Mutating a minibinder against a bacterial coiled coil domain-containing protein

The target is a coiled coil domain-containing protein from bacteria.

Target sequence: MEKKDAYVVKMQAKLDEWSADIDRLEAKAKNAKADAQINYREQIEELQARRKLARERLMKMRESGTDAWADLKTGFEQAVDSLGDAIKAAKSRF

Starting binder sequence: SSDDEEKREIAEEIDEQLEEAEEILAAIRAGEVSDEDARVIARALIEPLEIFAEFARATGEPRFLEQAERALELRDSFRRLLQ

Structure prediction before any mutation:
Amino acid sequence: MEKKDAYVVKMQAKLDEWSADIDRLEAKAKNAKADAQINYREQIEELQARRKLARERLMKMRESGTDAWADLKTGFEQAVDSLGDAIKAAKSRF
Amino acid sequence: SSDDEEKREIAEEIDEQLEEAEEILAAIRAGEVSDEDARVIARALIEPLEIFAEFARATGEPRFLEQAERALELRDSFRRLLQ
């Protein structure tokens, strides 16, 4: 596996981790008193900003390093496959 | 070119997936699954949609950019189900 592919996998994992943290904080905010809700929403906003920056860095890394399609193809196909798997799992609940 | 054919084939697969995700959202809104299942589905789809959109935008290809926008609209709709 090329070094860039390993970095993309790490960035995908980090994005997954922050999304899970956001989901957890949203659940806590839903059941919290009003002043605690403000605190959770601030934490959610901070994690969303960090996630946005990580996505921007991932995009810049892809643009700066090489032939765009050849370098993006593997990661793109993995992202499409992961979306497809999630859709299949979702459909199984109907 | 062979890259163009390959991109076209991937774009067709993405169209099918996004159509399926749109159908899932519509089925949830029509009450076809429990609220619990709807939340599980929404949580499972949000991040794959976001990551797909990031890669699609990085390609710079017009069709993939349009598909990224569709994916982010779906992601926003699924996030609203969790509020």

Every structure and every effect on binding described here is a computed prediction, not a measurement.

Problem: What does E6D+K7R do to affinity for the target?

Solution: It lowers predicted affinity. Binder Glu6 hydrogen-bonds to target Trp69 and forms a salt bridge with target Lys73; the shorter Asp6 keeps only the bridge. The pose shifts, and binder positions 3, 7, 10 and 64 also lose Trp69, which likely explains the decline. The starting design remains the template, the best so far, on which each new design is built.

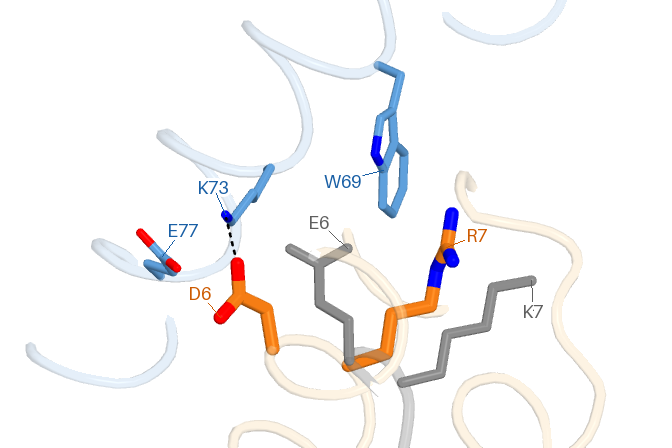
E6D+K7R, with old side chains gray, new ones orange, and target Trp69, Lys73 and Glu77 blue. Dashes in these pictures mark polar contacts in a single prediction; the text follows the consensus of the predictions, so the two can differ.

Problem: Will E54Y let the binder engage the target more strongly?

Solution: No, less strongly, by prediction. Binder Glu54 rests against target Arg55, whereas Tyr54 reaches target Tyr7, Val8 and Met61 and hydrogen-bonds to the backbone of target Lys4. These added contacts do not explain the loss. The template stays.

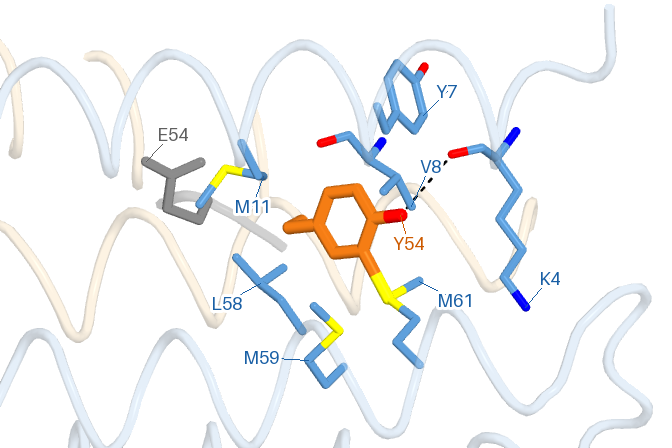
E54Y with target residues including Lys4, Tyr7, Val8 and Met61.

Problem: Could Q17N cost the binder some of its grip?

Solution: No, the modelled grip stays about the same. The shorter amide keeps its hydrogen bond to the backbone of target Val80 and its contact with target Ile87. The pose shifts and contact with target Gly84 goes, apparently at little cost. Q17N is not adopted.

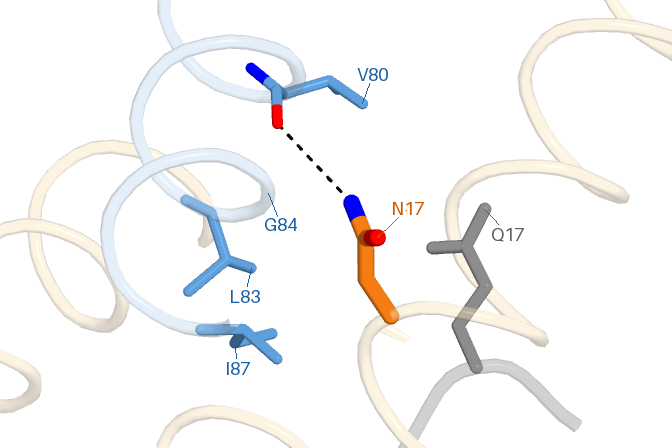
Q17N with target Val80, Leu83, Gly84 and Ile87.

Problem: Would I10L+E12D be preferred over the template?

Solution: Yes, it is predicted to bind better, and it becomes the template. In the binder's first helix, Ile10 touches target Trp69 and Phe76, while Leu10 touches target Phe76, Glu77 and Val80. Leucine branches farther from the backbone and may fit this patch better. Binder position 12 makes no steady contact either way, but neither mutation is tested alone.

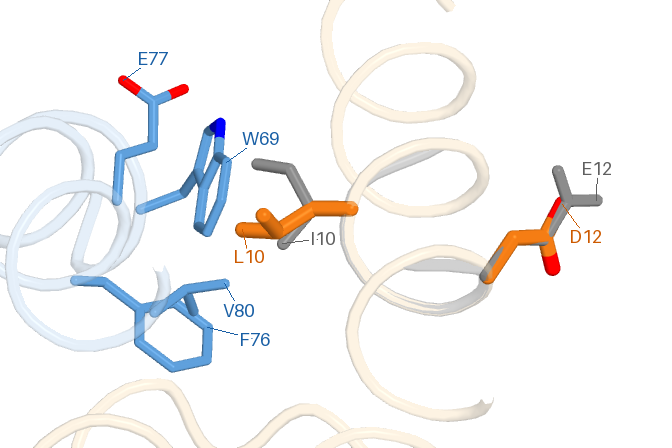
I10L+E12D, the old binder overlaid on the new pose, with target Trp69, Phe76, Glu77 and Val80.

Problem: Is the F64D design a stronger binder?

Solution: No, it is predicted to be far weaker and is dropped. Phe64, in the binder's third helix, lies against target Trp69 and Phe76. With aspartate there, the binder cannot be placed reliably, probably because a small charged group is a poor partner for two aromatic rings.

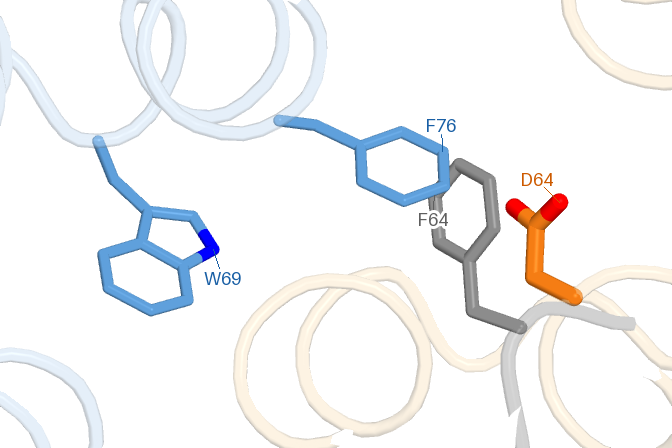
F64D with target Trp69 and Phe76.

Problem: Is E47K+A56F worth pursuing for binding?

Solution: No, predicted binding is far worse, with no dependable pose. Binder Glu47 only grazes target Arg51, while binder Ala56 sits against target Phe76. A bulky ring may not fit where a methyl group does, although the charge reversal could also contribute. The template stands.

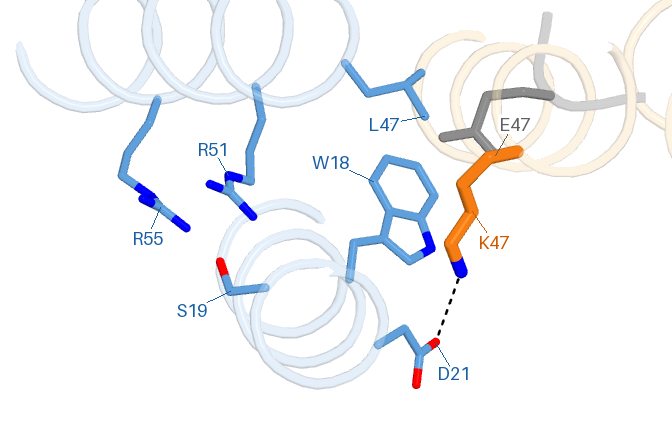
E47K with target residues including Ser19, Arg51 and Arg55.

Problem: What does I51N do to affinity?

Solution: It leaves computed affinity about unchanged and is not kept. Both side chains merely brush target Ala79, suggesting that this position contributes little. The pose shifts and binder Glu13 leaves target Val80 without evident penalty.

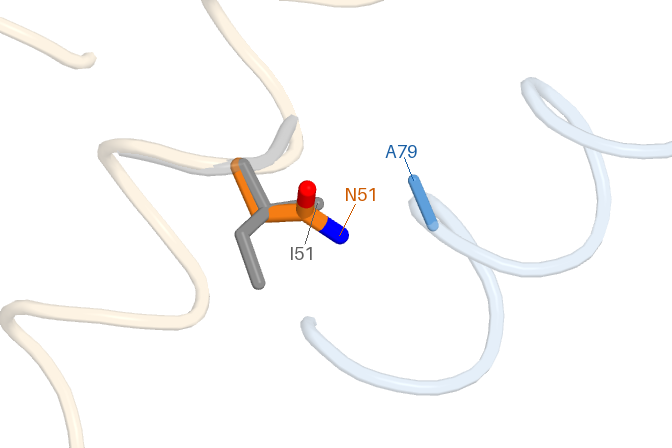
I51N, the old binder overlaid on the new pose, with target Ala79.

Problem: Will F55A+A56L let the binder engage more strongly?

Solution: No, it is expected to engage far less strongly. Binder Phe55 spans target Leu72, Gly75, Phe76 and Ala79, and binder Ala56 also meets Phe76. The new design has no trustworthy pose and is discarded. Removing the ring, crowding its neighbour's site, or both may be responsible.

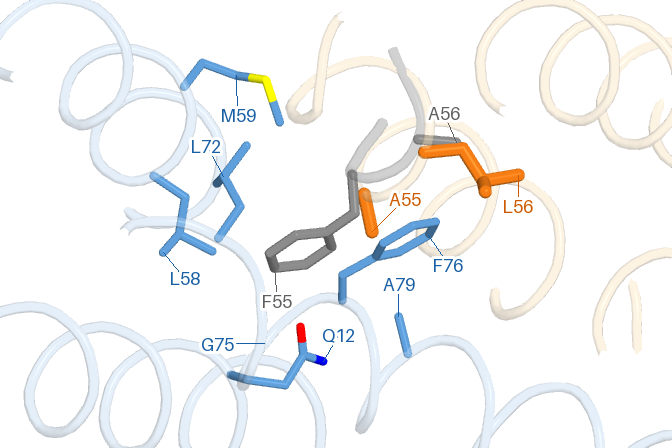
F55A+A56L overlaid on the earlier pose, with target residues including Leu72, Gly75, Phe76 and Ala79.

Problem: Could K7R+I41T cost the binder some grip?

Solution: Yes, the predicted grip loosens, so the template stays. Binder Arg7 keeps the contact with target Trp69 here. Binder Ile41 nestles among target Ala90, Arg93 and Phe94, which the smaller, more polar Thr41 hardly reaches. Target Phe94 also trades binder Glu32 for binder Ile28. Poorer packing at position 41 is a plausible cause, though it is not isolated.

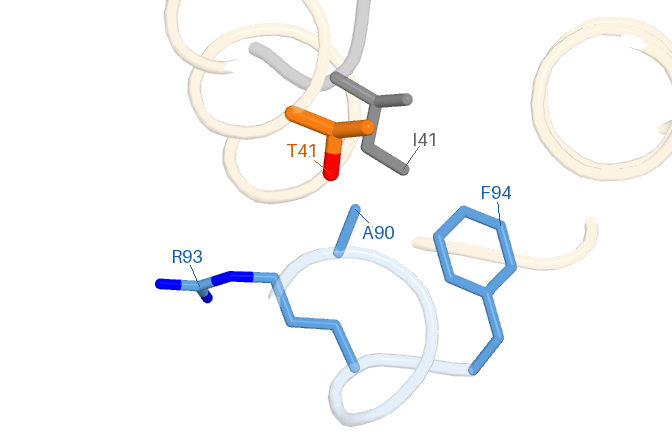
I41T with target Ala90, Arg93 and Phe94.

Problem: Would E32K+F64Q be preferred over the template?

Solution: No, the template is predicted to bind far better. In the binder's loop, Lys32 touches target Phe94 as Glu32 does. Binder Gln64 keeps target Phe76 but loses target Trp69. Taken with F64D, this suggests that position 64 needs a large nonpolar side chain, though E32K may share the blame.

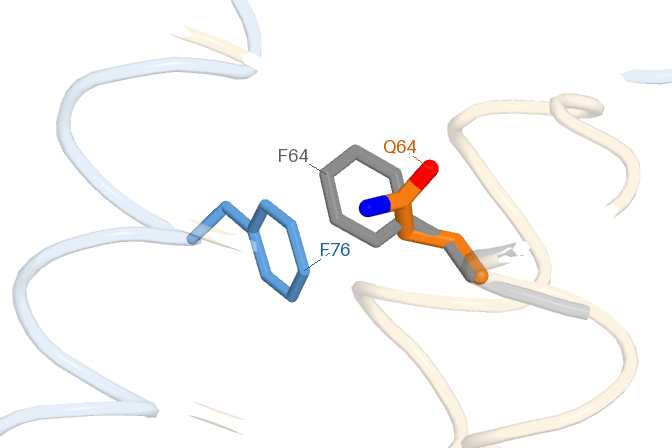
F64Q, the old binder overlaid on the new pose, with target Phe76.

Problem: Is the A21E+E50D design a stronger binder?

Solution: No, it is modelled as far weaker and is set aside. Binder position 21 touches target Ile87 before and after, and binder position 50 has no steady contact, so the contacts give no explanation. A charge beside nonpolar Ile87 may be costly, as may aspartate's lower helix propensity.

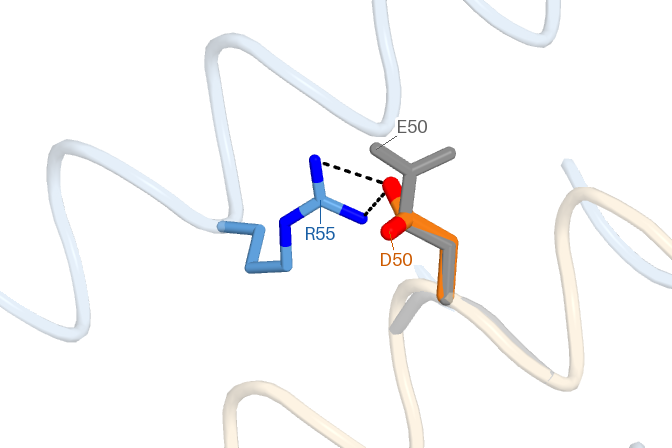
E50D, the old binder overlaid on the new pose, with target Arg55.

Problem: Is E54M worth pursuing for binding?

Solution: Not for binding, which is predicted to be about unchanged. In the current template, binder Glu54 has no lasting target contact, and Met54 gains none, so its nonpolar side chain seems to add nothing. Glu54 stays.

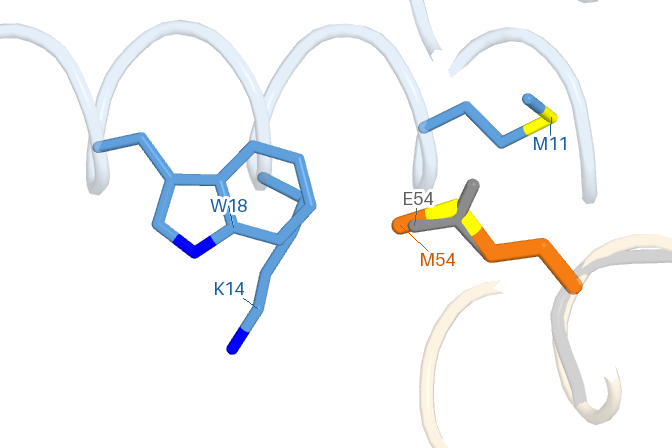
E54M, the old binder overlaid on the new pose, with target Met11, Lys14 and Trp18.

Problem: What does D37I+I41L do to affinity?

Solution: It lowers predicted affinity sharply and is not kept. Binder Asp37 forms a salt bridge with target Arg93 that isoleucine cannot make, while binder Leu41 retains target Ala90, Arg93 and Phe94. The pose shifts: binder Glu13, Glu32 and Val40 lose contacts, and binder Glu20 settles against target Lys91. The lost bridge is a likely cause, but leucine's different shape may matter too.

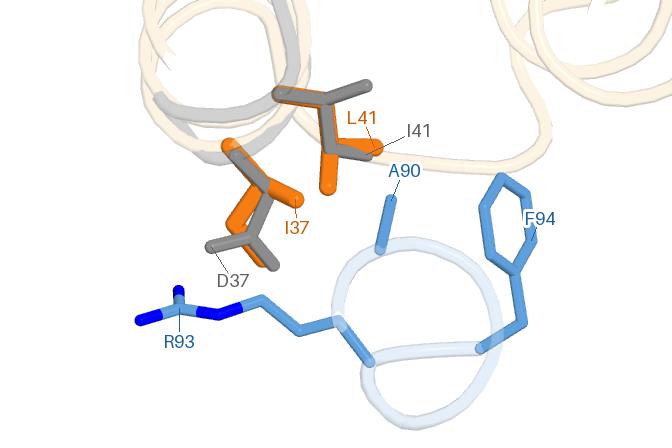
D37I+I41L, the old binder overlaid on the new pose, with target Ala90, Arg93 and Phe94.

Problem: Will P48A+F55Y let the binder engage more strongly?

Solution: No, about as strongly, by prediction. Binder Ala48 keeps target Leu83 but loses Ala86. Binder Tyr55 loses target Leu72 but still covers Gly75, Phe76 and Ala79, suggesting that either ring can serve. Elsewhere, binder Glu20 and Ile24 gain contacts while binder Ala21 leaves target Ile87. The template is unchanged.

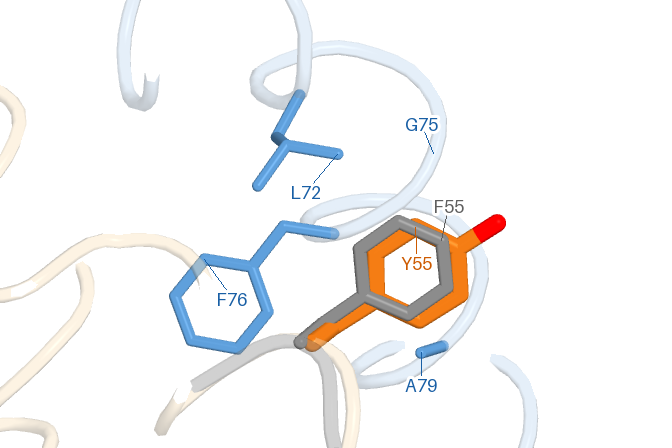
F55Y, the old binder overlaid on the new pose, with target Leu72, Gly75, Phe76 and Ala79.

Problem: Could F52V cost the binder some grip?

Solution: No, the predicted grip tightens, and this design becomes the template. In the binder's second helix, Val52 keeps target Val80 and Leu83 and exchanges target Phe76 for Ala79. The pose shifts, bringing binder Gln17, Thr59 and Leu65 against target Leu83, Leu72 and Met61, respectively. Binder Ala21 and Pro48 ease away from target Ile87 and Ala86. The smaller side chain may let the helices seat more favorably.

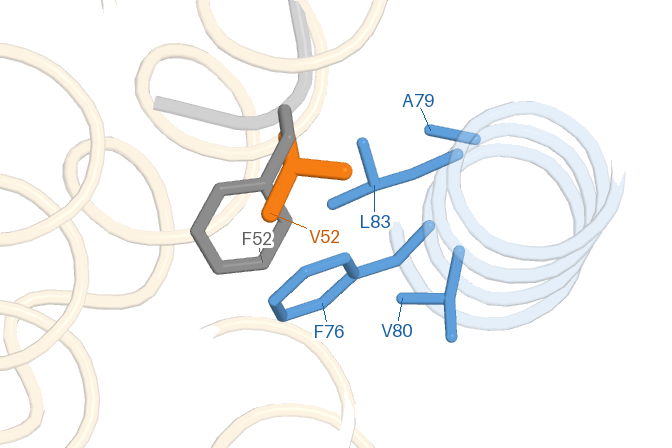
F52V, the old binder overlaid on the new pose, with target Phe76, Ala79, Val80 and Leu83.

Problem: Would A21P+A58L be preferred over the template?

Solution: No, the template is expected to bind better. Binder Leu58 still touches target Leu72 but lacks the backbone hydrogen bond that Ala58 makes to target Asp67. Binder Pro21 meets target Ile87, yet the pose shifts, binder Gln17 and Ile24 lose that residue, and Gln17 also loses target Leu83. Proline may distort the first helix, though either mutation could be responsible.

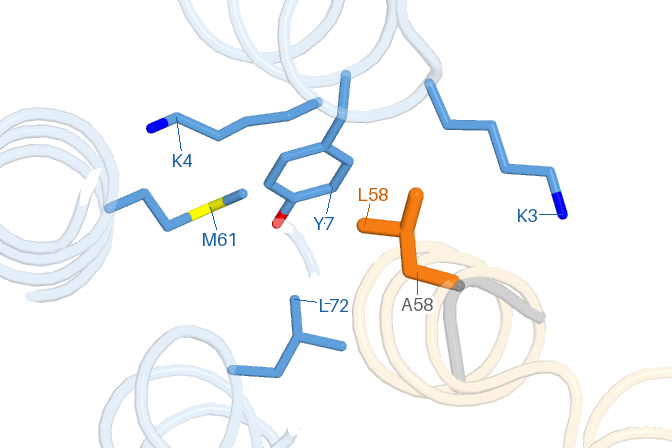
A58L, the old binder overlaid on the new pose, with target residues including Tyr7, Met61 and Leu72.

The best design overall carries I10L+E12D+F52V. It is predicted to bind far better than the starting design, and its interface is modelled with confidence.

Final binder sequence: SSDDEEKRELADEIDEQLEEAEEILAAIRAGEVSDEDARVIARALIEPLEIVAEFARATGEPRFLEQAERALELRDSFRRLLQ

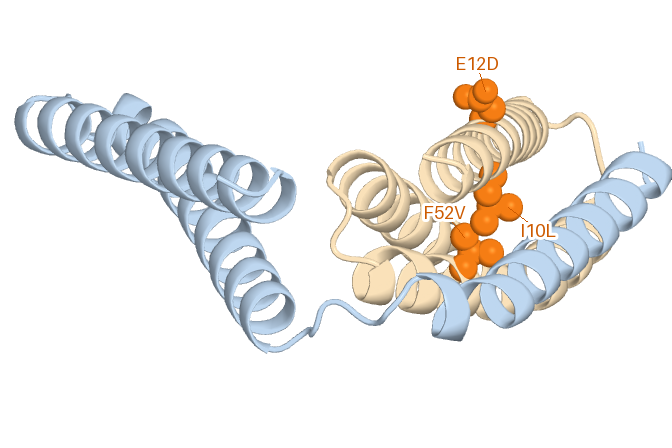
The whole final complex, with the target pale blue, the binder pale orange, and the side chains changed by I10L+E12D+F52V as orange spheres.

The predictions favor a binder that covers the target's largely nonpolar stripe from Trp69 and Phe76, through Val80, Leu83 and Ile87, to Phe94. Around target Trp69 and Phe76, they favor binder Phe64 most clearly. Paired mutations also point, less certainly, to Glu6, Leu10, an aromatic ring at 55 and small residues at 56 and 58 of the binder.

In the middle of the stripe, the predictions prefer valine to phenylalanine at binder position 52, and accept either amide at 17 for the hydrogen bond to the target backbone. At the far end, again from paired mutations, they favor nonpolar bulk at binder position 41 and an acidic residue at 37 facing target Arg93.

The predictions argue against polar replacements for binder Phe64 and, more tentatively, against charge or proline at 21, bulk at 56 and loss of the Arg93 salt bridge. Reaching more of the target, as binder Tyr54 does, is not enough to improve predicted binding.